Client: What is the target, and where does the antibody sit?

Consultant: It is a FeoA-like domain-containing protein from Bacillaceae, a family associated with ferrous iron transport. The site is a hydrophobic loop and its neighboring strands, with basic residues nearby. All structures here are modeled, and every effect on binding is a prediction rather than a measurement.

Client: The target sequence is: MLAGLRIGKRAKIIDTSGADRLVRRRLLDLGITEGSEVCIKCKMPFGGPFMLESCGQCVGIRRREAQTIKVEEL

The starting Fv, numbered sequentially along each chain, is: VH: EVQLVQSGAEVKKPGSSVKVSCKASGGSVRNLFISWVRQAPGQGLEWMGVILPIYGFTDYAQKFQGRVTITADESTSTAYMELSSLRSEDTAVYYCARLFNEDSLDYIDYWGQGTLVTVSS VL: NFMLTQPHSVSESPGKTVTISCTRSSGSIDEYYIQWYQQRPGSAPTTVIYRDYSRFSGVPDRFSGSIDSSSNSASLTISGLKTEDEADYYCQSSDYSRRQLVFGGGTKLTVL

Predicted structure:
């Protein structure tokens, strides 16, 4: 799951179907889909969001949302 | 190794504001979590808030919400903490510090030297 | 909301061992990692222990941390006490519900 990815590790998104509809739409609007290569750039403190990067784009993903997205570490 | 160098001691009147600076050596403050912690005379440590400049992220302890503002200037590699509506109980040493975080781990690895702010009439 | 409670003061003789406790008032001590900071008089704090039991760079191995889940507490143990160990010691946890660090009240260690 994306929530278990360590900072700086690259991964490929495998499955977003478990994520909330608004989260899936936001990812799609940023061009982030299944097959996209992503990296966690930082994790905000105190259980805050992950800052996810793909193709030069950065997006904040809540930890609960990151637990619903399957990835394969590269 | 990160070094954090703070501005000098200040004496302020009740009702005024104070702005303390914290310069990070050896690089940019842009990618650092810079936190602020205060200590009243003879008292313990009290966390105030944090900034991560690159994403414009700030978070403040509930006790200081509305009175504290933490900012950064990337061009000078300097973070700032401003506390408004000062009272005598705000007399304390104010520390800047680098926050390190991982899953379930949030701690300070480097501390500034501290800045004494005295609020007196 | 939880608090971390430390004894106000402890004392012990040079060469002996002292243990400083840090008890969490509600919820489990195991929820977040515990850190320990040392503050000598007139100085800024320095980091001694992070991640429950890991010594920060330059910290002597006579400093150790531990967790006791049954008493819901963390401990800092200092063996072979030296006079330079005389300082205030603070434990620290995270609190995700309040989005802040939580410090214990501090313990003054006197080396007699």
């Amino acid at each position: 799951m994306l929530a278990g990815l360590r900072i700086g590790k690259r991964a490929k998104i495998i499955d977003t179907s478990g994520a909330d509809r608004l989260v899936r739409r936001r990812l799609l609007d940023l061009g982030i889909t299944e097959g996209s290569e992503v990296c966690i750039k930082c994790k905000m403190p105190f259980g805050g969001p992950f800052m996810l990067e793909s193709c030069g784009q950065c997006v904040g993903i809540r930890r609960r949302e990151a637990q619903t997205i399957k990835v394969e570490e590269l | 190794e990160v070094q954090l160098v703070q501005s000098g001691a200040e004496v302020k009147k009740p009702g005024s504001s104070v702005k303390v600076s914290c310069k990070a050596s050896g690089g940019s403050v842009r990618n650092l979590f810079i936190s602020w912690v205060r200590q009243a005379p003879g008292q313990g440590l009290e966390w105030m808030g944090v900034i991560l400049p690159i994403y414009g992220f700030t978070d403040y302890a509930q006790k200081f919400q509305g009175r504290v503002t933490i900012t950064a200037d990337e061009s000078t590699s300097t973070a700032y903490m401003e506390l408004s509506s000062l009272r005598s109980e705000d007399t304390a040493v104010y520390y800047c510090a680098r926050l390190f975080n991982e899953d379930s781990l949030d701690y300070i690895d480097y501390w500034g030297q501290g800045t004494l702010v005295t609020v007196s009439s | 909301n939880f608090m971390l409670t430390q004894p106000h003061s402890v004392s012990e003789s040079p060469g002996k061992t002292v243990t400083i406790s840090c008890t969490r008032s509600s919820g489990s001590i195991d929820e977040y990692y515990i850190q320990w900071y040392q503050q000598r008089p007139g100085s800024a704090p320095t980091t001694v222990i992070y991640r429950d039991y890991s010594r920060f760079s330059g910290v002597p191995d006579r400093f150790s941390g531990s967790i006791d889940s049954s008493s819901n507490s963390a401990s800092l143990t200092i063996s072979g006490l030296k006079t330079e160990d005389e300082a205030d010691y603070y434990c620290q946890s995270s609190d995700y519900s309040r989005r802040q660090l939580v410090f214990g009240g501090g313990t003054k260690l006197t080396v007699l």

My first variant is heavy-chain Asp103→Glu / light-chain Tyr96→Ile / light-chain Gln100→Tyr. How does it fare?

Consultant: Asp103 forms salt bridges with target Lys43 and Arg63. Tyr96 rests against target Phe46 and Gly47, while Gln100 only grazes Phe46. The variant scores far below the start. With no reliable pose, contacts cannot explain why.

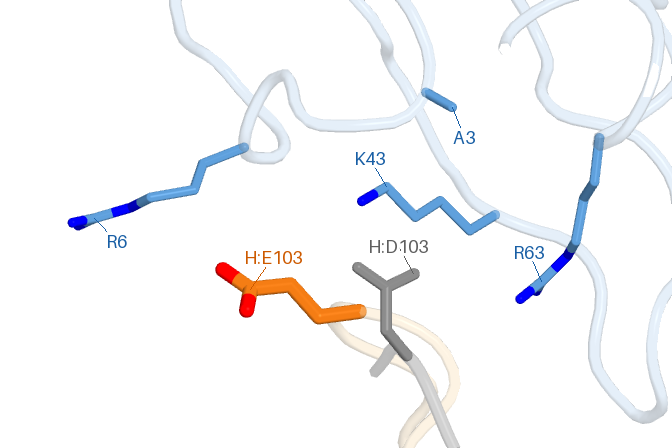
Heavy-chain Asp103→Glu is shown with the old side chain gray, the new one orange, and target Ala3, Arg6, Lys43 and Arg63 blue. Each close-up shows one of several predicted models, with close polar atoms joined by dashes; the text goes by what most predictions agree on, which may be fewer bonds.

Client: What about heavy-chain Phe33→Arg / Asp103→Asn?

Consultant: Phe33 covers target Met44 and Pro45, and Asp103 supplies those salt bridges. This ranks far worse than the start, and its placement is uncertain. Putting a charge against nonpolar residues while neutralizing an acid could hurt at both places.

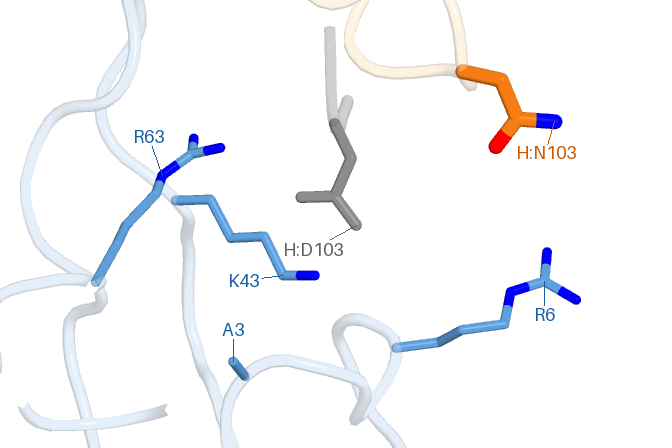
Heavy-chain Asp103→Asn is overlaid on the earlier pose, with target Lys43 and Arg63.

Client: And heavy-chain Leu99→Val / Asn101→Asp / Asp106→Ile?

Consultant: All three original residues, in CDR-H3, touch target Pro45. Asp106 also contacts target Phe46 and hydrogen-bonds to its backbone. The combination is predicted to be severely damaging. No dependable pose emerges, leaving the cause open.

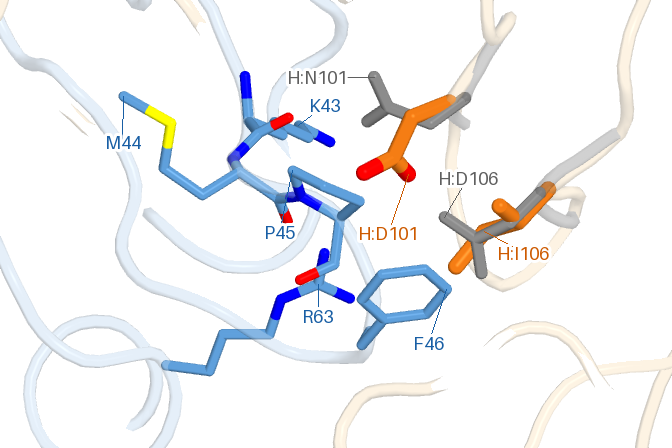
Heavy-chain Asn101→Asp / Asp106→Ile is overlaid on the earlier pose, with target Pro45 and Phe46.

Client: How about heavy-chain Phe33→Ile / Phe57→Leu / Asp59→Trp?

Consultant: Both phenylalanines lie against target Met44 and Pro45, and Asp59 skims target Phe46. This underperforms the start in silico. Its pose is unresolved, though losing both rings may leave the loop less well covered.

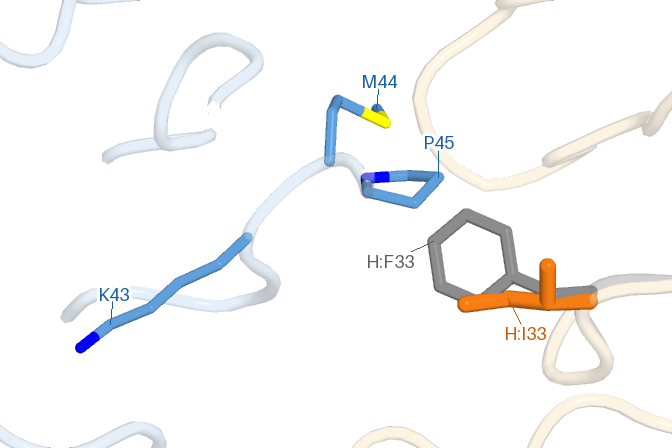
Heavy-chain Phe33→Ile is overlaid on the earlier pose, with target Met44 and Pro45.

Client: What of heavy-chain Asp103→Arg / heavy-chain Asp106→Asn / light-chain Arg99→Trp?

Consultant: Asp103 pairs with target Lys43 and Arg63, Asp106 meets target Pro45 and Phe46, and Arg99 also leans on Phe46. The variant is far inferior to the start by the score. There is no trustworthy pose, but arginine facing a basic patch could be repelled.

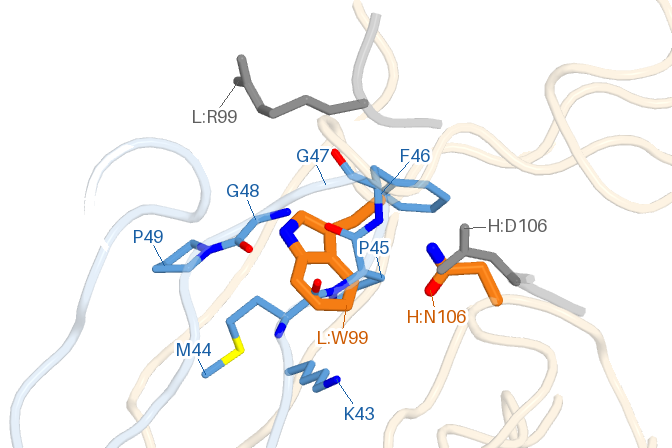
Light-chain Arg99→Trp / heavy-chain Asp106→Asn is overlaid on the earlier pose, with target Pro45, Phe46 and Gly47.

Client: And heavy-chain Phe57→Tyr / light-chain Asp52→Gly?

Consultant: Phe57, in CDR-H2, touches target Met44 and Pro45. Asp52, in CDR-L2, has no consistent contact. This scores above the start, so both changes carry forward in the best design so far. Tyr57 keeps the ring and its contacts, Gly52 remains unengaged, and heavy-chain Glu102 gains a salt bridge to target Lys43. That bridge may help, but neither change can be credited alone.

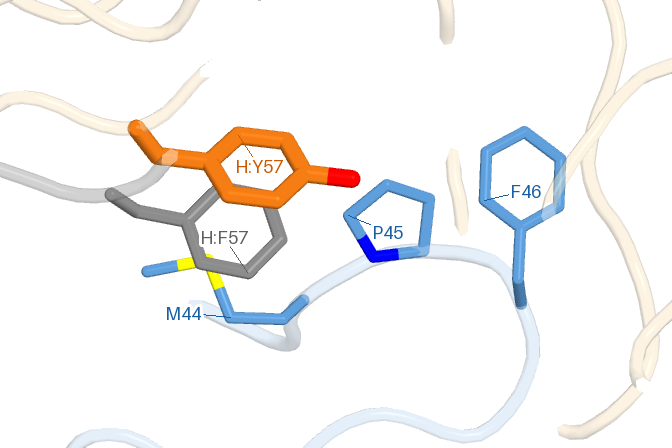
Heavy-chain Phe57→Tyr appears with target Met44, Pro45 and Phe46.

Client: How does heavy-chain Asp103→Glu / Ser104→Glu / Asp106→Glu do?

Consultant: Asp103 bridges to target Lys43 and Arg63, Ser104 brushes Arg63, and Asp106 holds target Pro45 and Phe46. The set is predicted to be advantageous and joins the best design so far. Glu106 preserves the packing and backbone hydrogen bond, and light-chain Ser94 now reaches Phe46. Yet Glu103 and Glu104 make no stable contact, and heavy-chain Glu102 loses its bridge. The contacts do not readily explain the gain, although extra negative charge might suit the basic surroundings.

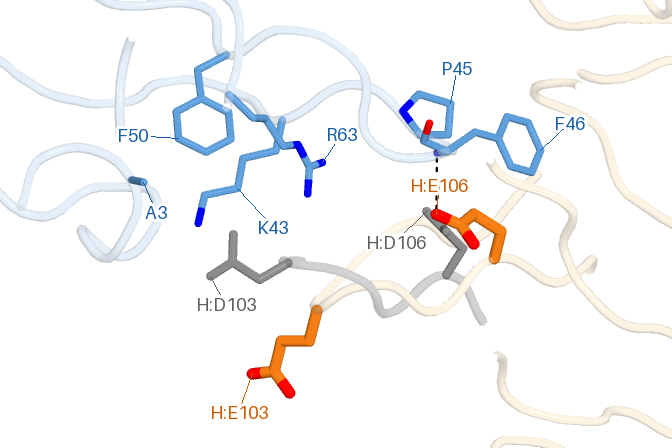
Heavy-chain Asp106→Glu / Asp103→Glu appears with target Lys43, Pro45, Phe46 and Arg63.

Client: What about heavy-chain Phe33→Val / light-chain Arg99→Met?

Consultant: Phe33, in CDR-H1, now spans target Cys42, Met44 and Pro45, while Arg99 meets target Phe46. This ranks far worse than the best design so far. Met99 still touches Phe46, but Val33 has no lasting contact, probably because it is too short. Heavy-chain Leu52 picks up Pro45, apparently without compensating.

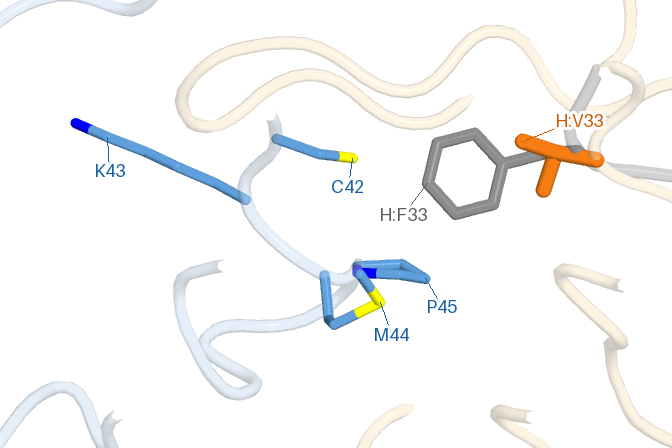
Heavy-chain Phe33→Val appears with target Cys42, Met44 and Pro45.

Client: And heavy-chain Phe33→Ile / light-chain Arg99→Asn?

Consultant: The same contacts are at stake, and the variant scores below the best design so far. Asn99 retains target Phe46, but Ile33 reaches only target Pro45. Heavy-chain Leu52 and Ile54 take up target Cys42, while heavy-chain Leu99 and Asn101 leave Pro45. A branched side chain seems a poor substitute for the broad ring.

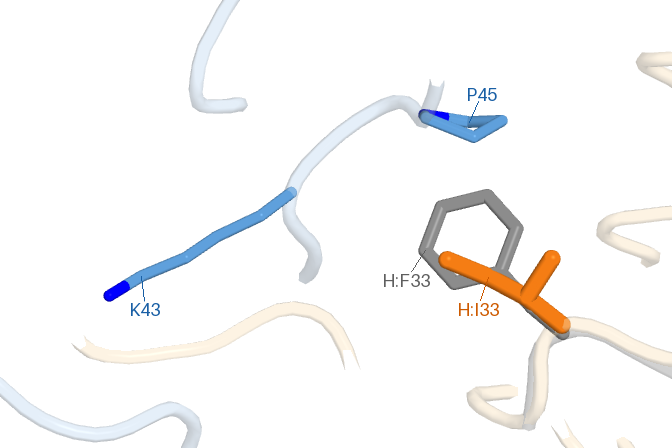
Heavy-chain Phe33→Ile appears with target Lys43 and Pro45, the old binder overlaid on the new pose.

Client: What happens with heavy-chain Phe33→Leu / light-chain Gln100→Phe?

Consultant: Phe33 covers target Cys42, Met44 and Pro45, whereas Gln100 hardly reaches target Phe46. The pair underperforms badly in silico. Phe100 stays peripheral, and Leu33 keeps only Pro45, which heavy-chain Leu99 and Asn101 again release. Heavy-chain Asn101 and Glu102 gain hydrogen bonds to the backbone of target Met44 and Ile7, respectively, but the lost packing may matter more.

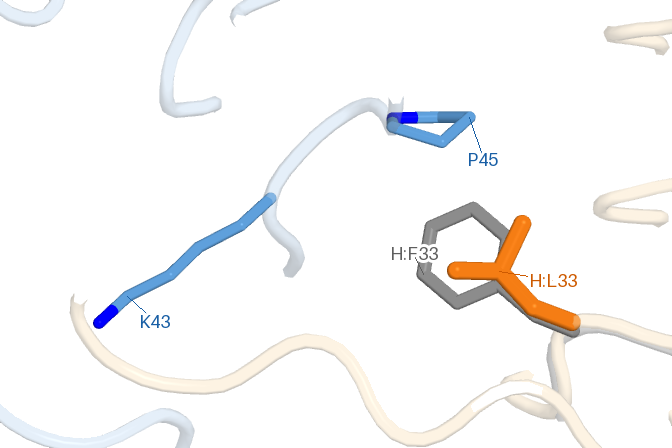
Heavy-chain Phe33→Leu appears with target Lys43 and Pro45, the old binder overlaid on the new pose.

Client: And heavy-chain Phe33→Tyr / light-chain Ser94→Arg / light-chain Arg99→Ser?

Consultant: Phe33 covers that same patch, while Ser94 and Arg99 in CDR-L3 touch target Phe46. This is inferior by the score. Tyr33 holds only target Pro45, Arg94 keeps Phe46, and Ser99 nearly loses it. Heavy-chain Tyr57 trades Pro45 for target Pro49, and heavy-chain Glu104 bridges to target Arg63. Even an added hydroxyl may disturb the fit at position 33, though the light-chain changes could also be responsible.

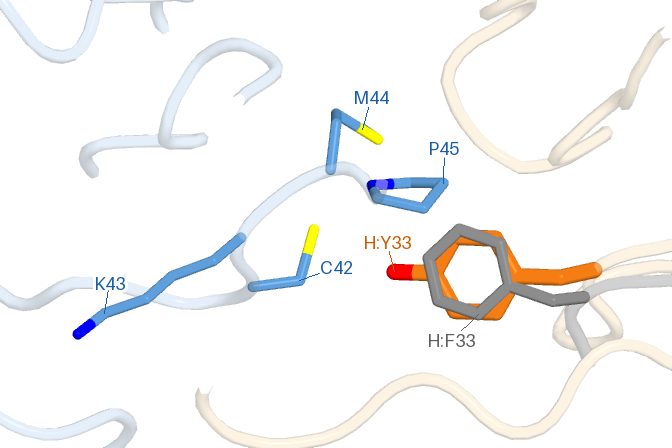
Heavy-chain Phe33→Tyr appears with target Cys42, Met44 and Pro45.

Client: How about heavy-chain Tyr55→Phe / heavy-chain Glu106→Leu / light-chain Ser54→Glu?

Consultant: Tyr55 lies across target Cys42, Met44, Met51 and Cys58 on the strands. Glu106 engages target Pro45 and Phe46, and Ser54 has no regular partner. The variant ranks worse. Phe55 keeps the strand contacts and adds target Lys41, while Glu54 stays unengaged. Leu106 packs similarly without the hydrogen bond, and heavy-chain Leu99 and light-chain Ser94 lose their contacts. A looser fit around the target loop is plausible, but no change is isolated.

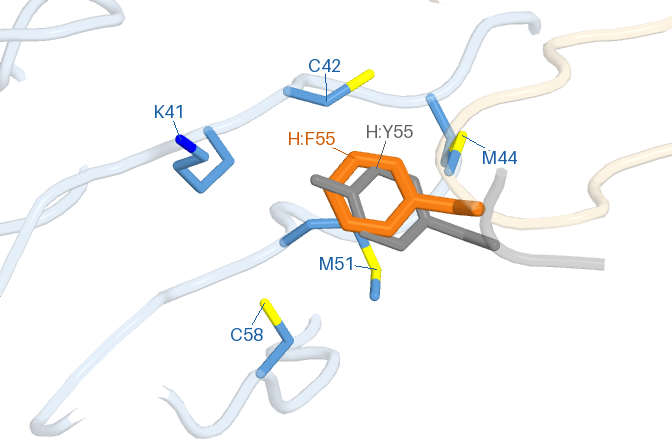
Heavy-chain Tyr55→Phe appears with target Lys41, Cys42, Met44, Met51 and Cys58.

Client: And heavy-chain Tyr55→Ile / Glu106→Leu?

Consultant: Again Tyr55 starts on the strands and Glu106 on the loop. This is predicted to be strongly damaging. Ile55 keeps target Cys42 and Met44 but misses Met51 and Cys58, and heavy-chain Phe33 and Leu52 lose Met44. Since Leu106 behaves as in the previous variant, the larger drop suggests that position 55 needs a ring's reach.

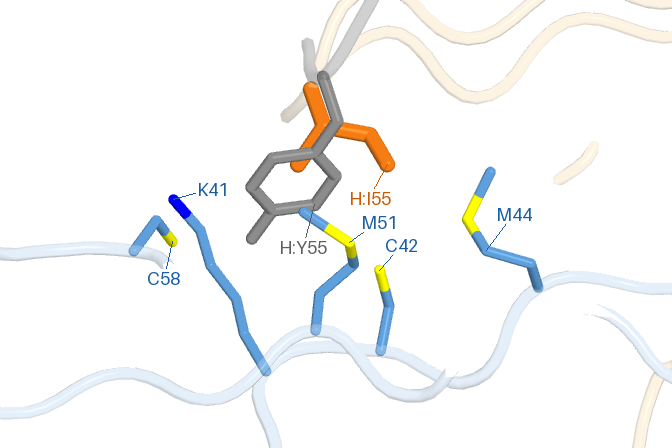
Heavy-chain Tyr55→Ile appears with target Cys42, Met44, Met51 and Cys58.

Client: What of heavy-chain Leu52→Gln / heavy-chain Tyr57→Leu / light-chain Tyr96→Leu?

Consultant: Leu52 touches target Met44, Tyr57 target Met44 and Pro45, and Tyr96 target Phe46 and Gly47. The variant scores below the best design so far. Gln52 shifts to target Cys42, Leu57 swaps Pro45 for target Met51, and Leu96 loses Gly47. Heavy-chain Tyr55 also leaves Met44, so thinner coverage of that methionine may contribute.

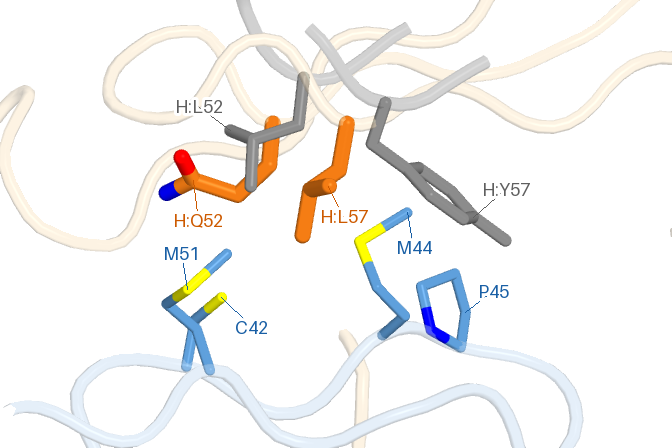
Heavy-chain Tyr57→Leu / Leu52→Gln appears with target Cys42, Met44, Pro45 and Met51.

Client: How about heavy-chain Asn101→Gln / heavy-chain Glu106→Phe / light-chain Tyr32→Glu?

Consultant: Asn101 touches target Pro45 and hydrogen-bonds to the backbone of target Lys43. Glu106 contacts target Pro45 and Phe46, bonding to the latter's backbone, while Tyr32 has no persistent contact. This outperforms the best design so far in silico, and all three changes are kept.

The longer Gln101 retains the Lys43 bond and nestles against target Ile7 and Lys43. Phe106 covers target Met44 and Pro45, so the hydrogen bond to Phe46 appears dispensable. Glu32 stays unengaged, but heavy-chain Glu103 gains a salt bridge to target Arg6 and a hydrogen bond to the Ile7 backbone. Aromatic packing and a wider footprint may together explain the gain.

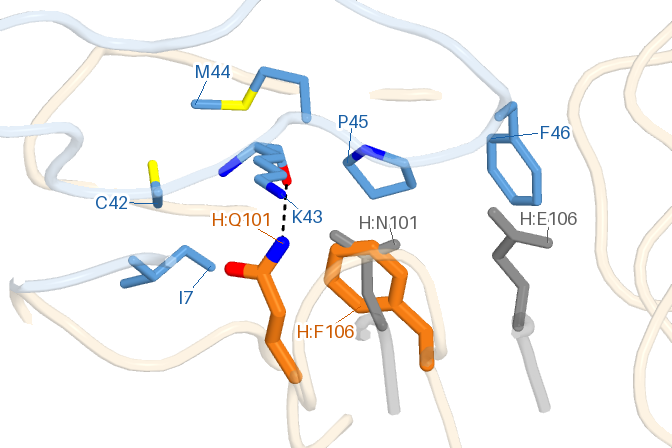
Heavy-chain Asn101→Gln / Glu106→Phe appears with target Ile7, Lys43, Met44, Pro45 and Phe46.

Client: And light-chain Ser94→Val / Arg99→Val?

Consultant: Both original residues touch target Phe46. The variant ranks far worse than the best design so far. Both valines still touch Phe46, so the contacts leave this drop unexplained.

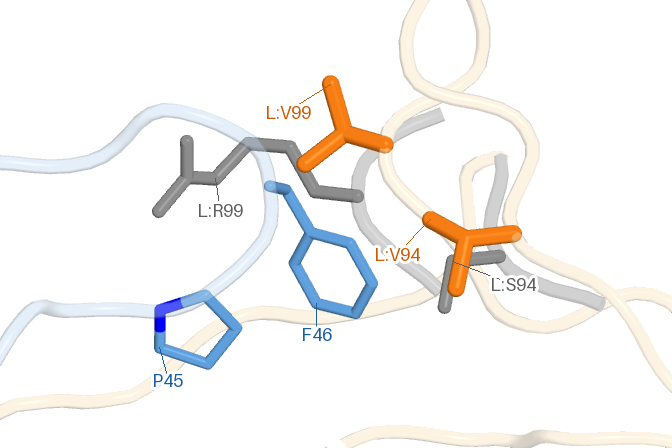
Light-chain Arg99→Val / Ser94→Val appears with target Pro45 and Phe46.

Client: Which design is best overall?

Consultant: It combines heavy-chain Phe57→Tyr / Asn101→Gln / Asp103→Glu / Ser104→Glu / Asp106→Phe with light-chain Tyr32→Glu / Asp52→Gly. It is far superior to the start by the score, with moderate confidence in its predicted interface.

Its sequence is: VH: EVQLVQSGAEVKKPGSSVKVSCKASGGSVRNLFISWVRQAPGQGLEWMGVILPIYGYTDYAQKFQGRVTITADESTSTAYMELSSLRSEDTAVYYCARLFQEEELFYIDYWGQGTLVTVSS VL: NFMLTQPHSVSESPGKTVTISCTRSSGSIDEEYIQWYQQRPGSAPTTVIYRGYSRFSGVPDRFSGSIDSSSNSASLTISGLKTEDEADYYCQSSDYSRRQLVFGGGTKLTVL

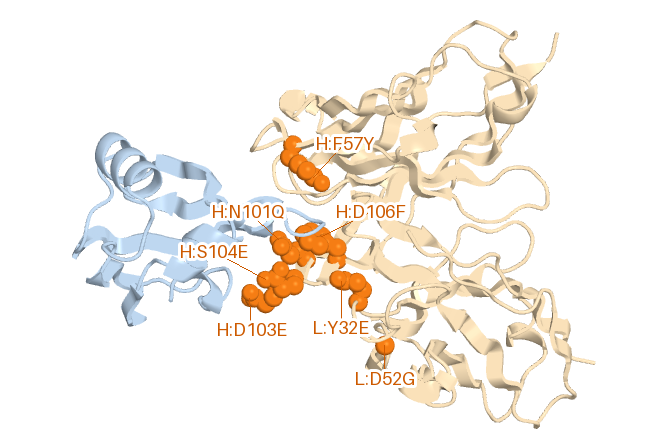
The whole final complex shows the target pale blue, the binder pale orange, and side chains differing from the start as orange spheres.

Client: What does this target want from a binder?

Consultant: The predictions favor broad hydrophobic coverage of target Met44 and Pro45, supplied by heavy-chain Phe33, Tyr57 and Phe106, with Leu52 assisting at Met44. Heavy-chain Tyr55 extends an aromatic surface over the neighboring strands. Target Phe46 is surrounded by heavy-chain framework Trp47 and light-chain Ser94, Tyr96, Arg99 and Leu101.

At the rim, they favor polar and acidic side chains. In the final model, heavy-chain Gln101 bonds to the target backbone, heavy-chain Glu103 pairs with target Arg6 and Lys43, and heavy-chain Glu104 with target Lys43 and Arg63.

They disfavor replacing heavy-chain Phe33, putting aliphatic residues at heavy-chain 55 or 57, removing the acid at heavy-chain 103, and altering the light-chain residues around target Phe46. Because every variant combines changes, each of these preferences remains an inference.